The target is a PtrA N-terminal domain-containing co-regulatory protein from an unclassified Pseudomonas, possibly a single domain of it: MNHFKSVLLAGAMLLSSTVYAEGGGDRTFAHIEELMRMQQASAMMLTDIEKMPKKDQAPMVGEHMKMLGDVMDQLSKATPDTAMSDKDKMVWMQKHQAIVADVLSQMRREHAMMFSLSHNLN

The starting binder is a nanobody (VHH): QVQLVESGGGSVQPGESLRLSCQASGRPLSDFSMAWYRQAPGKQRELVARITRDGTTVYGDSAWGRFTISRDNTRNTVYLQMTSLNVEDTAVYYCNGILFDSETDRLLGAYWGRGTQVTVSS

The site is mostly helical. It mixes target methionines (Met38, Met44, Met45, Met52, Met60, Met67) with charged residues, mainly acidic (Asp48, Glu63, Lys66, Asp70, Asp73). The nanobody meets it with its three CDR loops and with framework residues Tyr37, Leu47 and Trp112.

Numbering runs sequentially along each chain, following no antibody scheme. All substitutions are in the binder, and each variant is built on and compared with the incumbent, the best design so far. However believable they seem, the structures and binding effects are computed, not measured.

## Variant 1

Q: Arg50 in CDR2 rests against target Met45, and Leu108 in CDR3 grazes target Met38. What does Arg50Tyr/Leu108Phe do?

A: The modelled interaction gets much weaker, and the starting design stays. No reliable binding geometry emerges. The rings may fit poorly, or the arginine's charge may matter near an acidic surface.

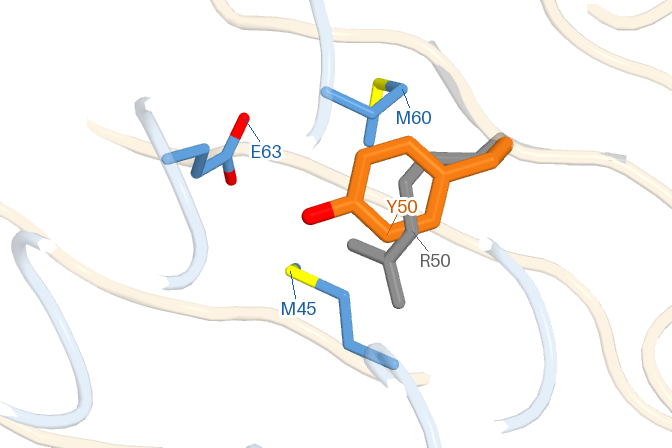
Arg50Tyr is overlaid on the incumbent's pose, with the old side chain gray, the new one orange, and target Met45, Met60 and Glu63 blue. Only one of the repeated predictions is pictured each time, with dashes for its possible hydrogen bonds; the text goes by what most predictions agree on, which may be fewer bonds.

## Variant 2

Q: In CDR3, Asp105 touches target Lys66 and makes a backbone hydrogen bond to it, while Gly109 brushes target Met38. How does Asp105Asn/Gly109Ala fare?

A: It is predicted to be very harmful and is dropped. The binder's placement becomes uncertain. Possibly a negative charge is missed beside the lysine, or the loop needs glycine's flexibility.

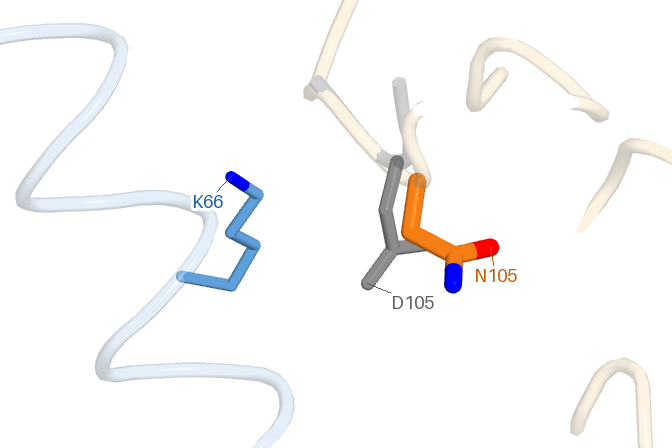
Asp105Asn is overlaid beside target Lys66.

## Variant 3

Q: What about Arg50Ile/Thr52Ala, which changes the CDR2 residues lying against target Met45 and Met60, respectively?

A: The modelled interface deteriorates sharply, so neither is kept. The new contacts cannot be trusted, but both side chains become shorter and lose polar groups, which could leave CDR2 poorly supported.

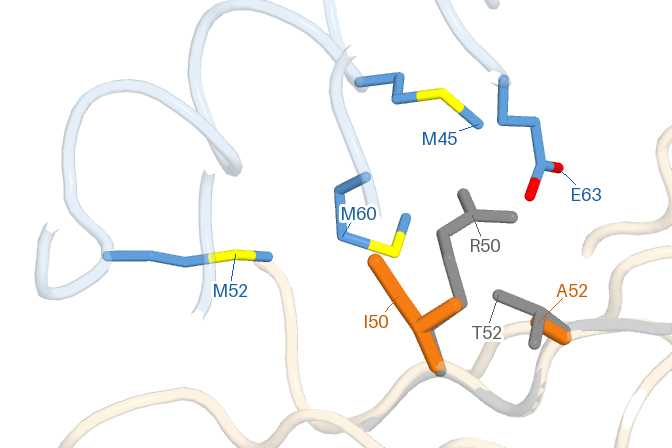
Arg50Ile/Thr52Ala is overlaid near target Met45, Met52, Met60 and Glu63.

## Variant 4

Q: Thr104 has no lasting contact with the target, whereas Asp105 meets target Lys66. What follows from Thr104Ser/Asp105Tyr?

A: The predicted effect is strongly negative, with no dependable pose, and the incumbent stands. As in variant 2, an acid beside the lysine is removed, which suggests a common cause without isolating it.

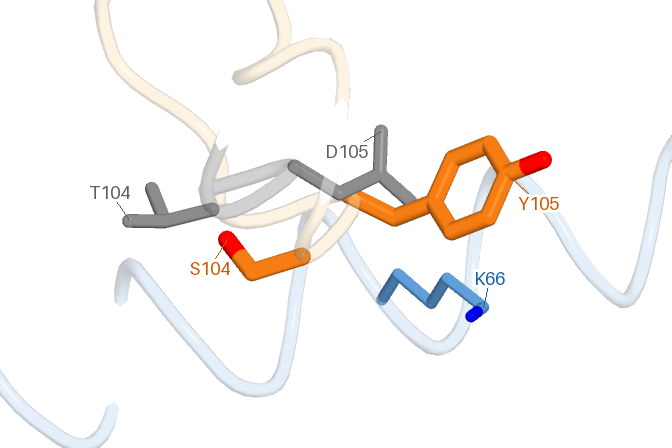
Thr104Ser/Asp105Tyr is shown with target Lys66.

## Variant 5

Q: In CDR3, Ile98 touches target Met67, Arg106 forms salt bridges with target Asp70 and Asp73, and Leu107 lies against target Met38 and Asp70. What does Ile98Leu/Arg106Leu/Leu107Ile do?

A: The modelled interaction gets far weaker, and the variant is discarded without a credible placement. Leucine cannot form salt bridges, which is a likely cost, and altered branching at 98 and 107 may also disturb packing.

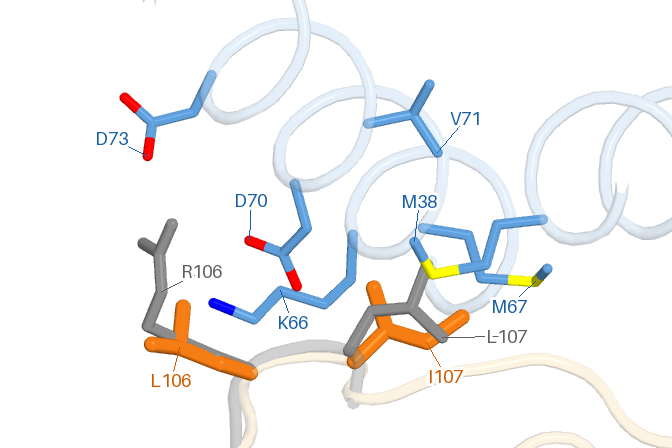
Arg106Leu/Leu107Ile is overlaid among target Met38, Met67, Asp70 and Asp73.

## Variant 6

Q: Arg106 pairs with target Asp70 and Asp73, and Ala110 in CDR3 skims target Arg37, Met38 and Ala41. How does Arg106Lys/Ala110Arg compare?

A: It is predicted to be very harmful and is set aside, its pose unresolved. Lysine preserves the charge at 106, so suspicion falls more on the long, positive Arg110 near target Arg37.

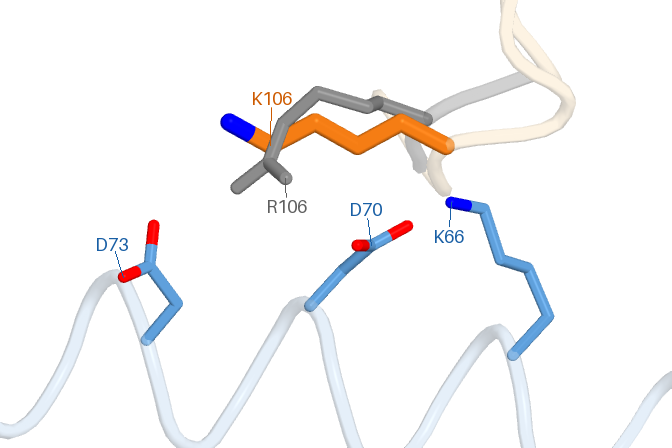
Arg106Lys is overlaid near target Lys66, Asp70 and Asp73.

## Variant 7

Q: Ile98 and Phe100 both press on target Met67, while Ala110 lightly meets target Arg37, Met38 and Ala41. What comes of Ile98Tyr/Phe100Trp/Ala110Pro?

A: The modelled interface deteriorates badly, and the incumbent remains. With no trustworthy geometry, the cause is conjecture: larger rings may crowd the methionine, or proline may distort CDR3.

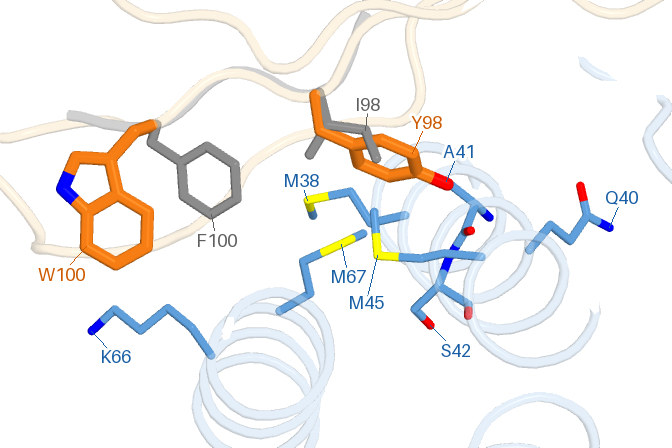
Ile98Tyr/Phe100Trp is overlaid near target Met38, Ala41, Met45, Lys66 and Met67.

## Variant 8

Q: Thr104 lacks a steady partner, and Leu107 contacts target Met38 and Asp70, with a backbone hydrogen bond to the latter. What does Thr104Asp/Leu107Met do?

A: The modelled interaction gets stronger, making this the incumbent. The pose shifts, and Met107 keeps leucine's contacts while adding target Met67. Fuller packing among the methionines may help. Asp104 has no steady partner either, though it could influence the loop indirectly.

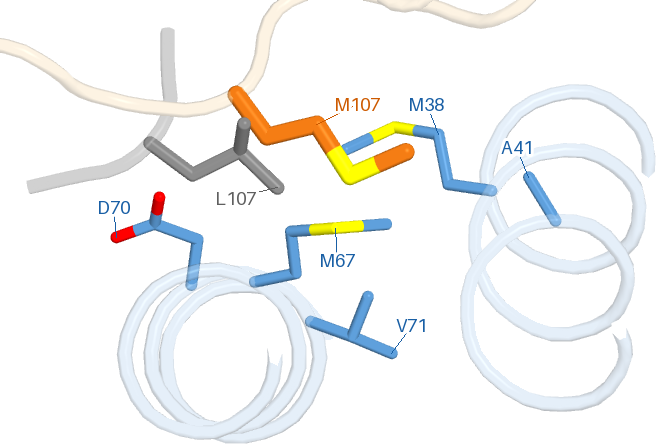
Leu107Met is shown among target Met38, Ala41, Met67, Asp70 and Val71.

## Variant 9

Q: Val58 in CDR2 lies against target Met52 and Met60. Met107 contacts target Met38, Met67 and Asp70, and Leu108 grazes the first of these. What about Val58Tyr/Met107Val/Leu108Phe?

A: The predicted effect is strongly negative, and none is carried forward. The pose is uncertain, but valine may be too short at 107, and the aromatic rings too bulky.

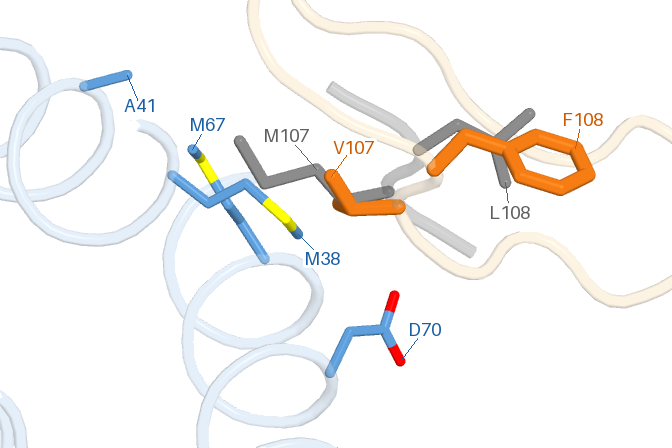
Met107Val/Leu108Phe appears with target Met38, Ala41, Met67 and Asp70.

## Variant 10

Q: Arg50 touches target Met45, and Ile98 touches target Met67. How does Arg50Ala/Ile98Thr fare?

A: The pair is predicted to be very harmful and is dropped. No convincing complex forms. Both substitutions remove hydrocarbon surface next to a methionine, which plausibly loosens the fit.

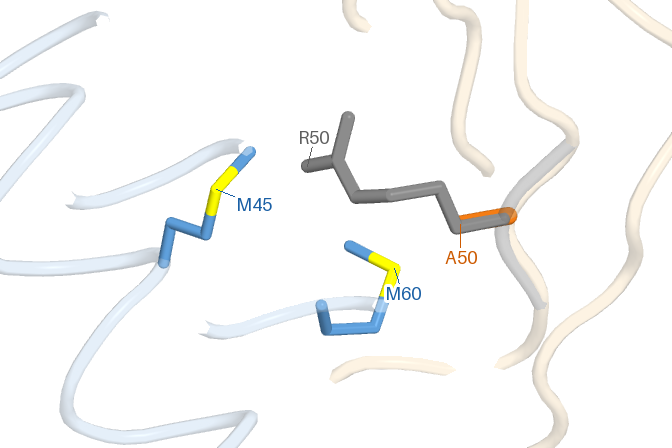
Arg50Ala is overlaid beside target Met45 and Met60.

## Variant 11

Q: Arg50 meets target Met45, Val58 meets target Met52 and Met60, and Arg106 now simply leans on target Asp70. What does Arg50Ile/Val58His/Arg106His do?

A: The modelled interaction gets much weaker, leaving the incumbent in place and the new contacts unknown. Histidine is mostly neutral, so the binder probably loses two positive charges facing an acidic site.

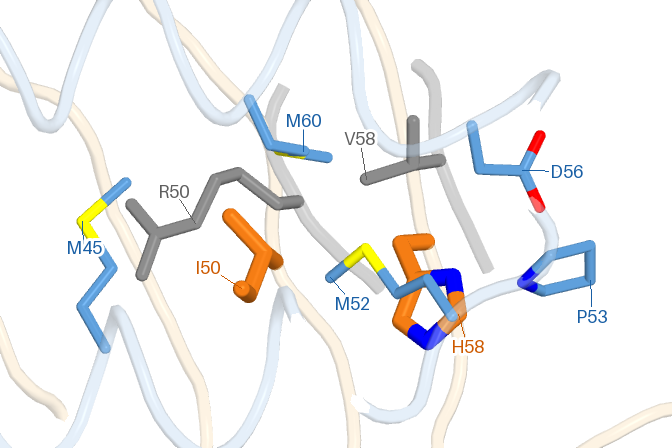
Arg50Ile/Val58His appears with target Met45, Met52, Asp56 and Met60.

## Variant 12

Q: With Arg50 against target Met45 and Ala110 just reaching target Arg37 and Ala41, what follows from Arg50Tyr/Ala110Val?

A: The modelled interface deteriorates severely, with no settled pose, and the pair is rejected. Tyr50 has now fared poorly with two different companions, which points toward it, although valine could also crowd position 110.

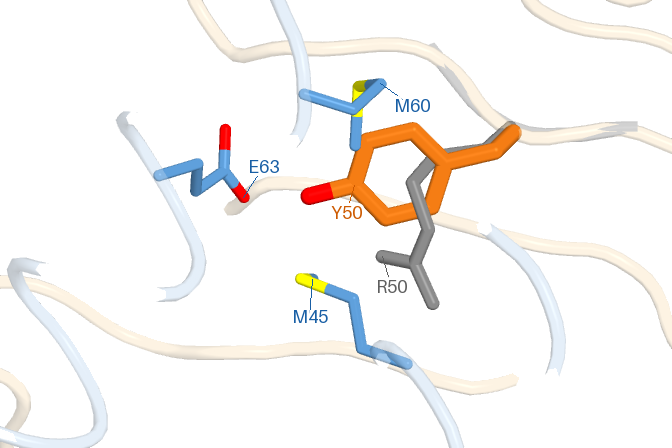
Arg50Tyr is overlaid near target Met45, Met60 and Glu63.

## Variant 13

Q: Arg50 adjoins target Met45, and Val58 adjoins target Met52 and Met60. How does Arg50Asn/Val58Phe compare?

A: The predicted effect is heavily negative, and the incumbent holds. There are no reliable contacts to explain it. Losing the arginine or forcing a ring into valine's space could each be responsible.

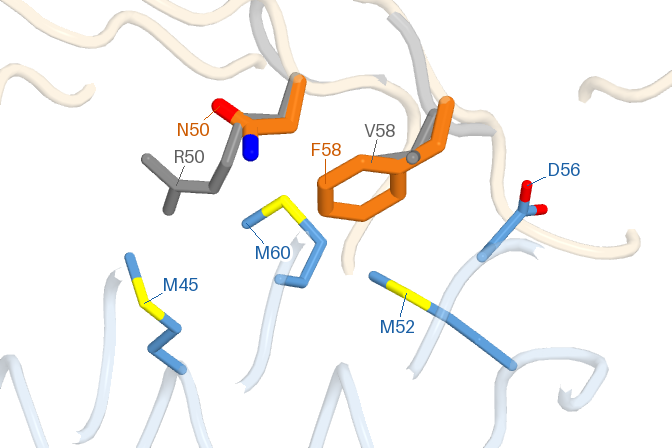
Arg50Asn/Val58Phe is overlaid among target Met45, Met52, Asp56 and Met60.

## Variant 14

Q: Thr56 in CDR2 makes no consistent contact, and Arg106 leans on target Asp70. What comes of Thr56Leu/Arg106Lys?

A: The pair is predicted to be helpful and joins the incumbent. Leu56 settles against target Pro59 and Met60, while Lys106 still touches target Asp70 and forms a salt bridge with target Asp73. Either the added hydrophobic contact or the charge pair could explain the gain. Since lysine is tolerated here, Ala110Arg looks the likelier problem in variant 6.

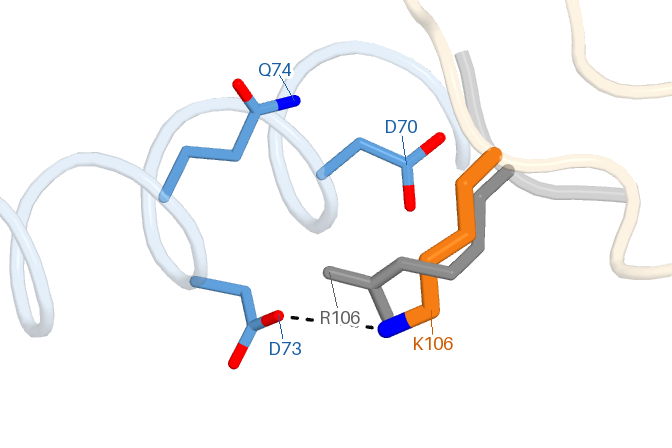
Arg106Lys is shown with target Asp70, Asp73 and Gln74.

## Variant 15

Q: Pro28 in CDR1 has no regular partner, Phe100 rests on target Lys66 and Met67, and Met107 contacts target Met38, Met67 and Asp70. What does Pro28Ala/Phe100Tyr/Met107Leu do?

A: The modelled interface improves, and all three are kept. Leu107 retains methionine's packing and its backbone hydrogen bonds to target Asp70 and Gln74. Tyr100 touches only target Lys66, and Ala28 gains no partner. Elsewhere, Arg50 stops packing against target Met45, as does Asp105 against target Lys66. These contacts do not explain the gain, but they suggest that 107 need not be methionine.

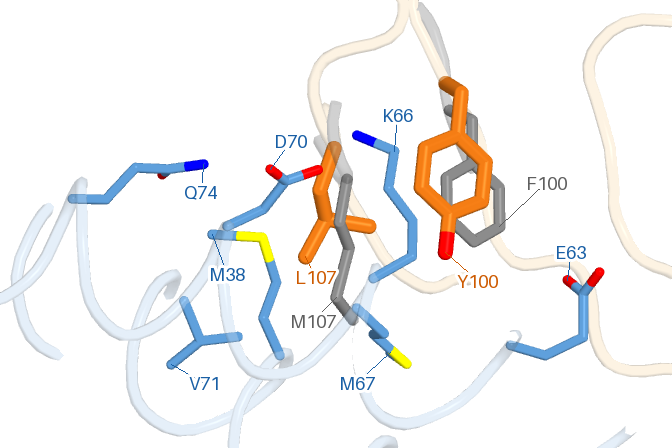
Phe100Tyr/Met107Leu appears with target Met38, Lys66, Met67, Asp70 and Gln74.

## The resulting design

Variant 15 is the best overall: QVQLVESGGGSVQPGESLRLSCQASGRALSDFSMAWYRQAPGKQRELVARITRDGLTVYGDSAWGRFTISRDNTRNTVYLQMTSLNVEDTAVYYCNGILYDSEDDKLLGAYWGRGTQVTVSS

It carries Pro28Ala/Thr56Leu/Phe100Tyr/Thr104Asp/Arg106Lys, with position 107 back at leucine. Its interface is confidently modelled, and its predicted interaction is far stronger than that of the starting design.

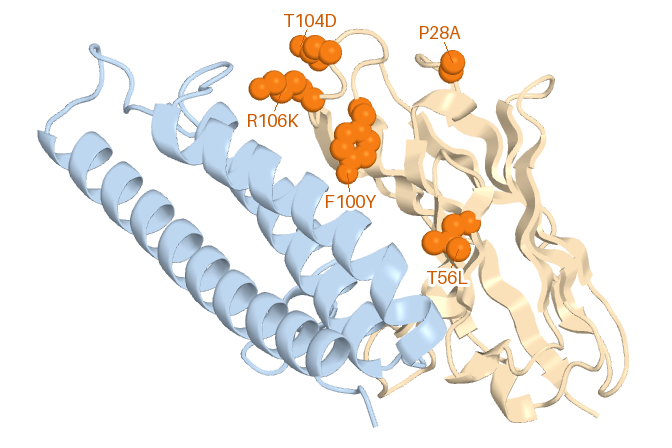
The whole final complex shows the target pale blue, the binder pale orange, and side chains that differ from the start as orange spheres.

## What this target wants

The predictions favor aliphatic side chains against the methionines: binder Leu56 and Val58 around target Met60, Ile98 on target Met67, and leucine or methionine at 107 against target Met38 and Met67. The framework, never varied, places Tyr37 and Trp112 on target Met44, and Tyr37 and Leu47 on target Asp48.

They also favor complementary charges in CDR3. In the final model, Asp105 forms a salt bridge with target Lys66, which the ring of Tyr100 also touches, and Lys106 pairs with target Asp73.

The predictions argue against removing those charges, putting rings at 58 or 108, enlarging 109 or 110, and replacing Ile98. Every variant lacking Arg50 also fares poorly, although its contact with target Met45 is absent from the final model. Because substitutions always come in groups, these preferences are inferences about single positions.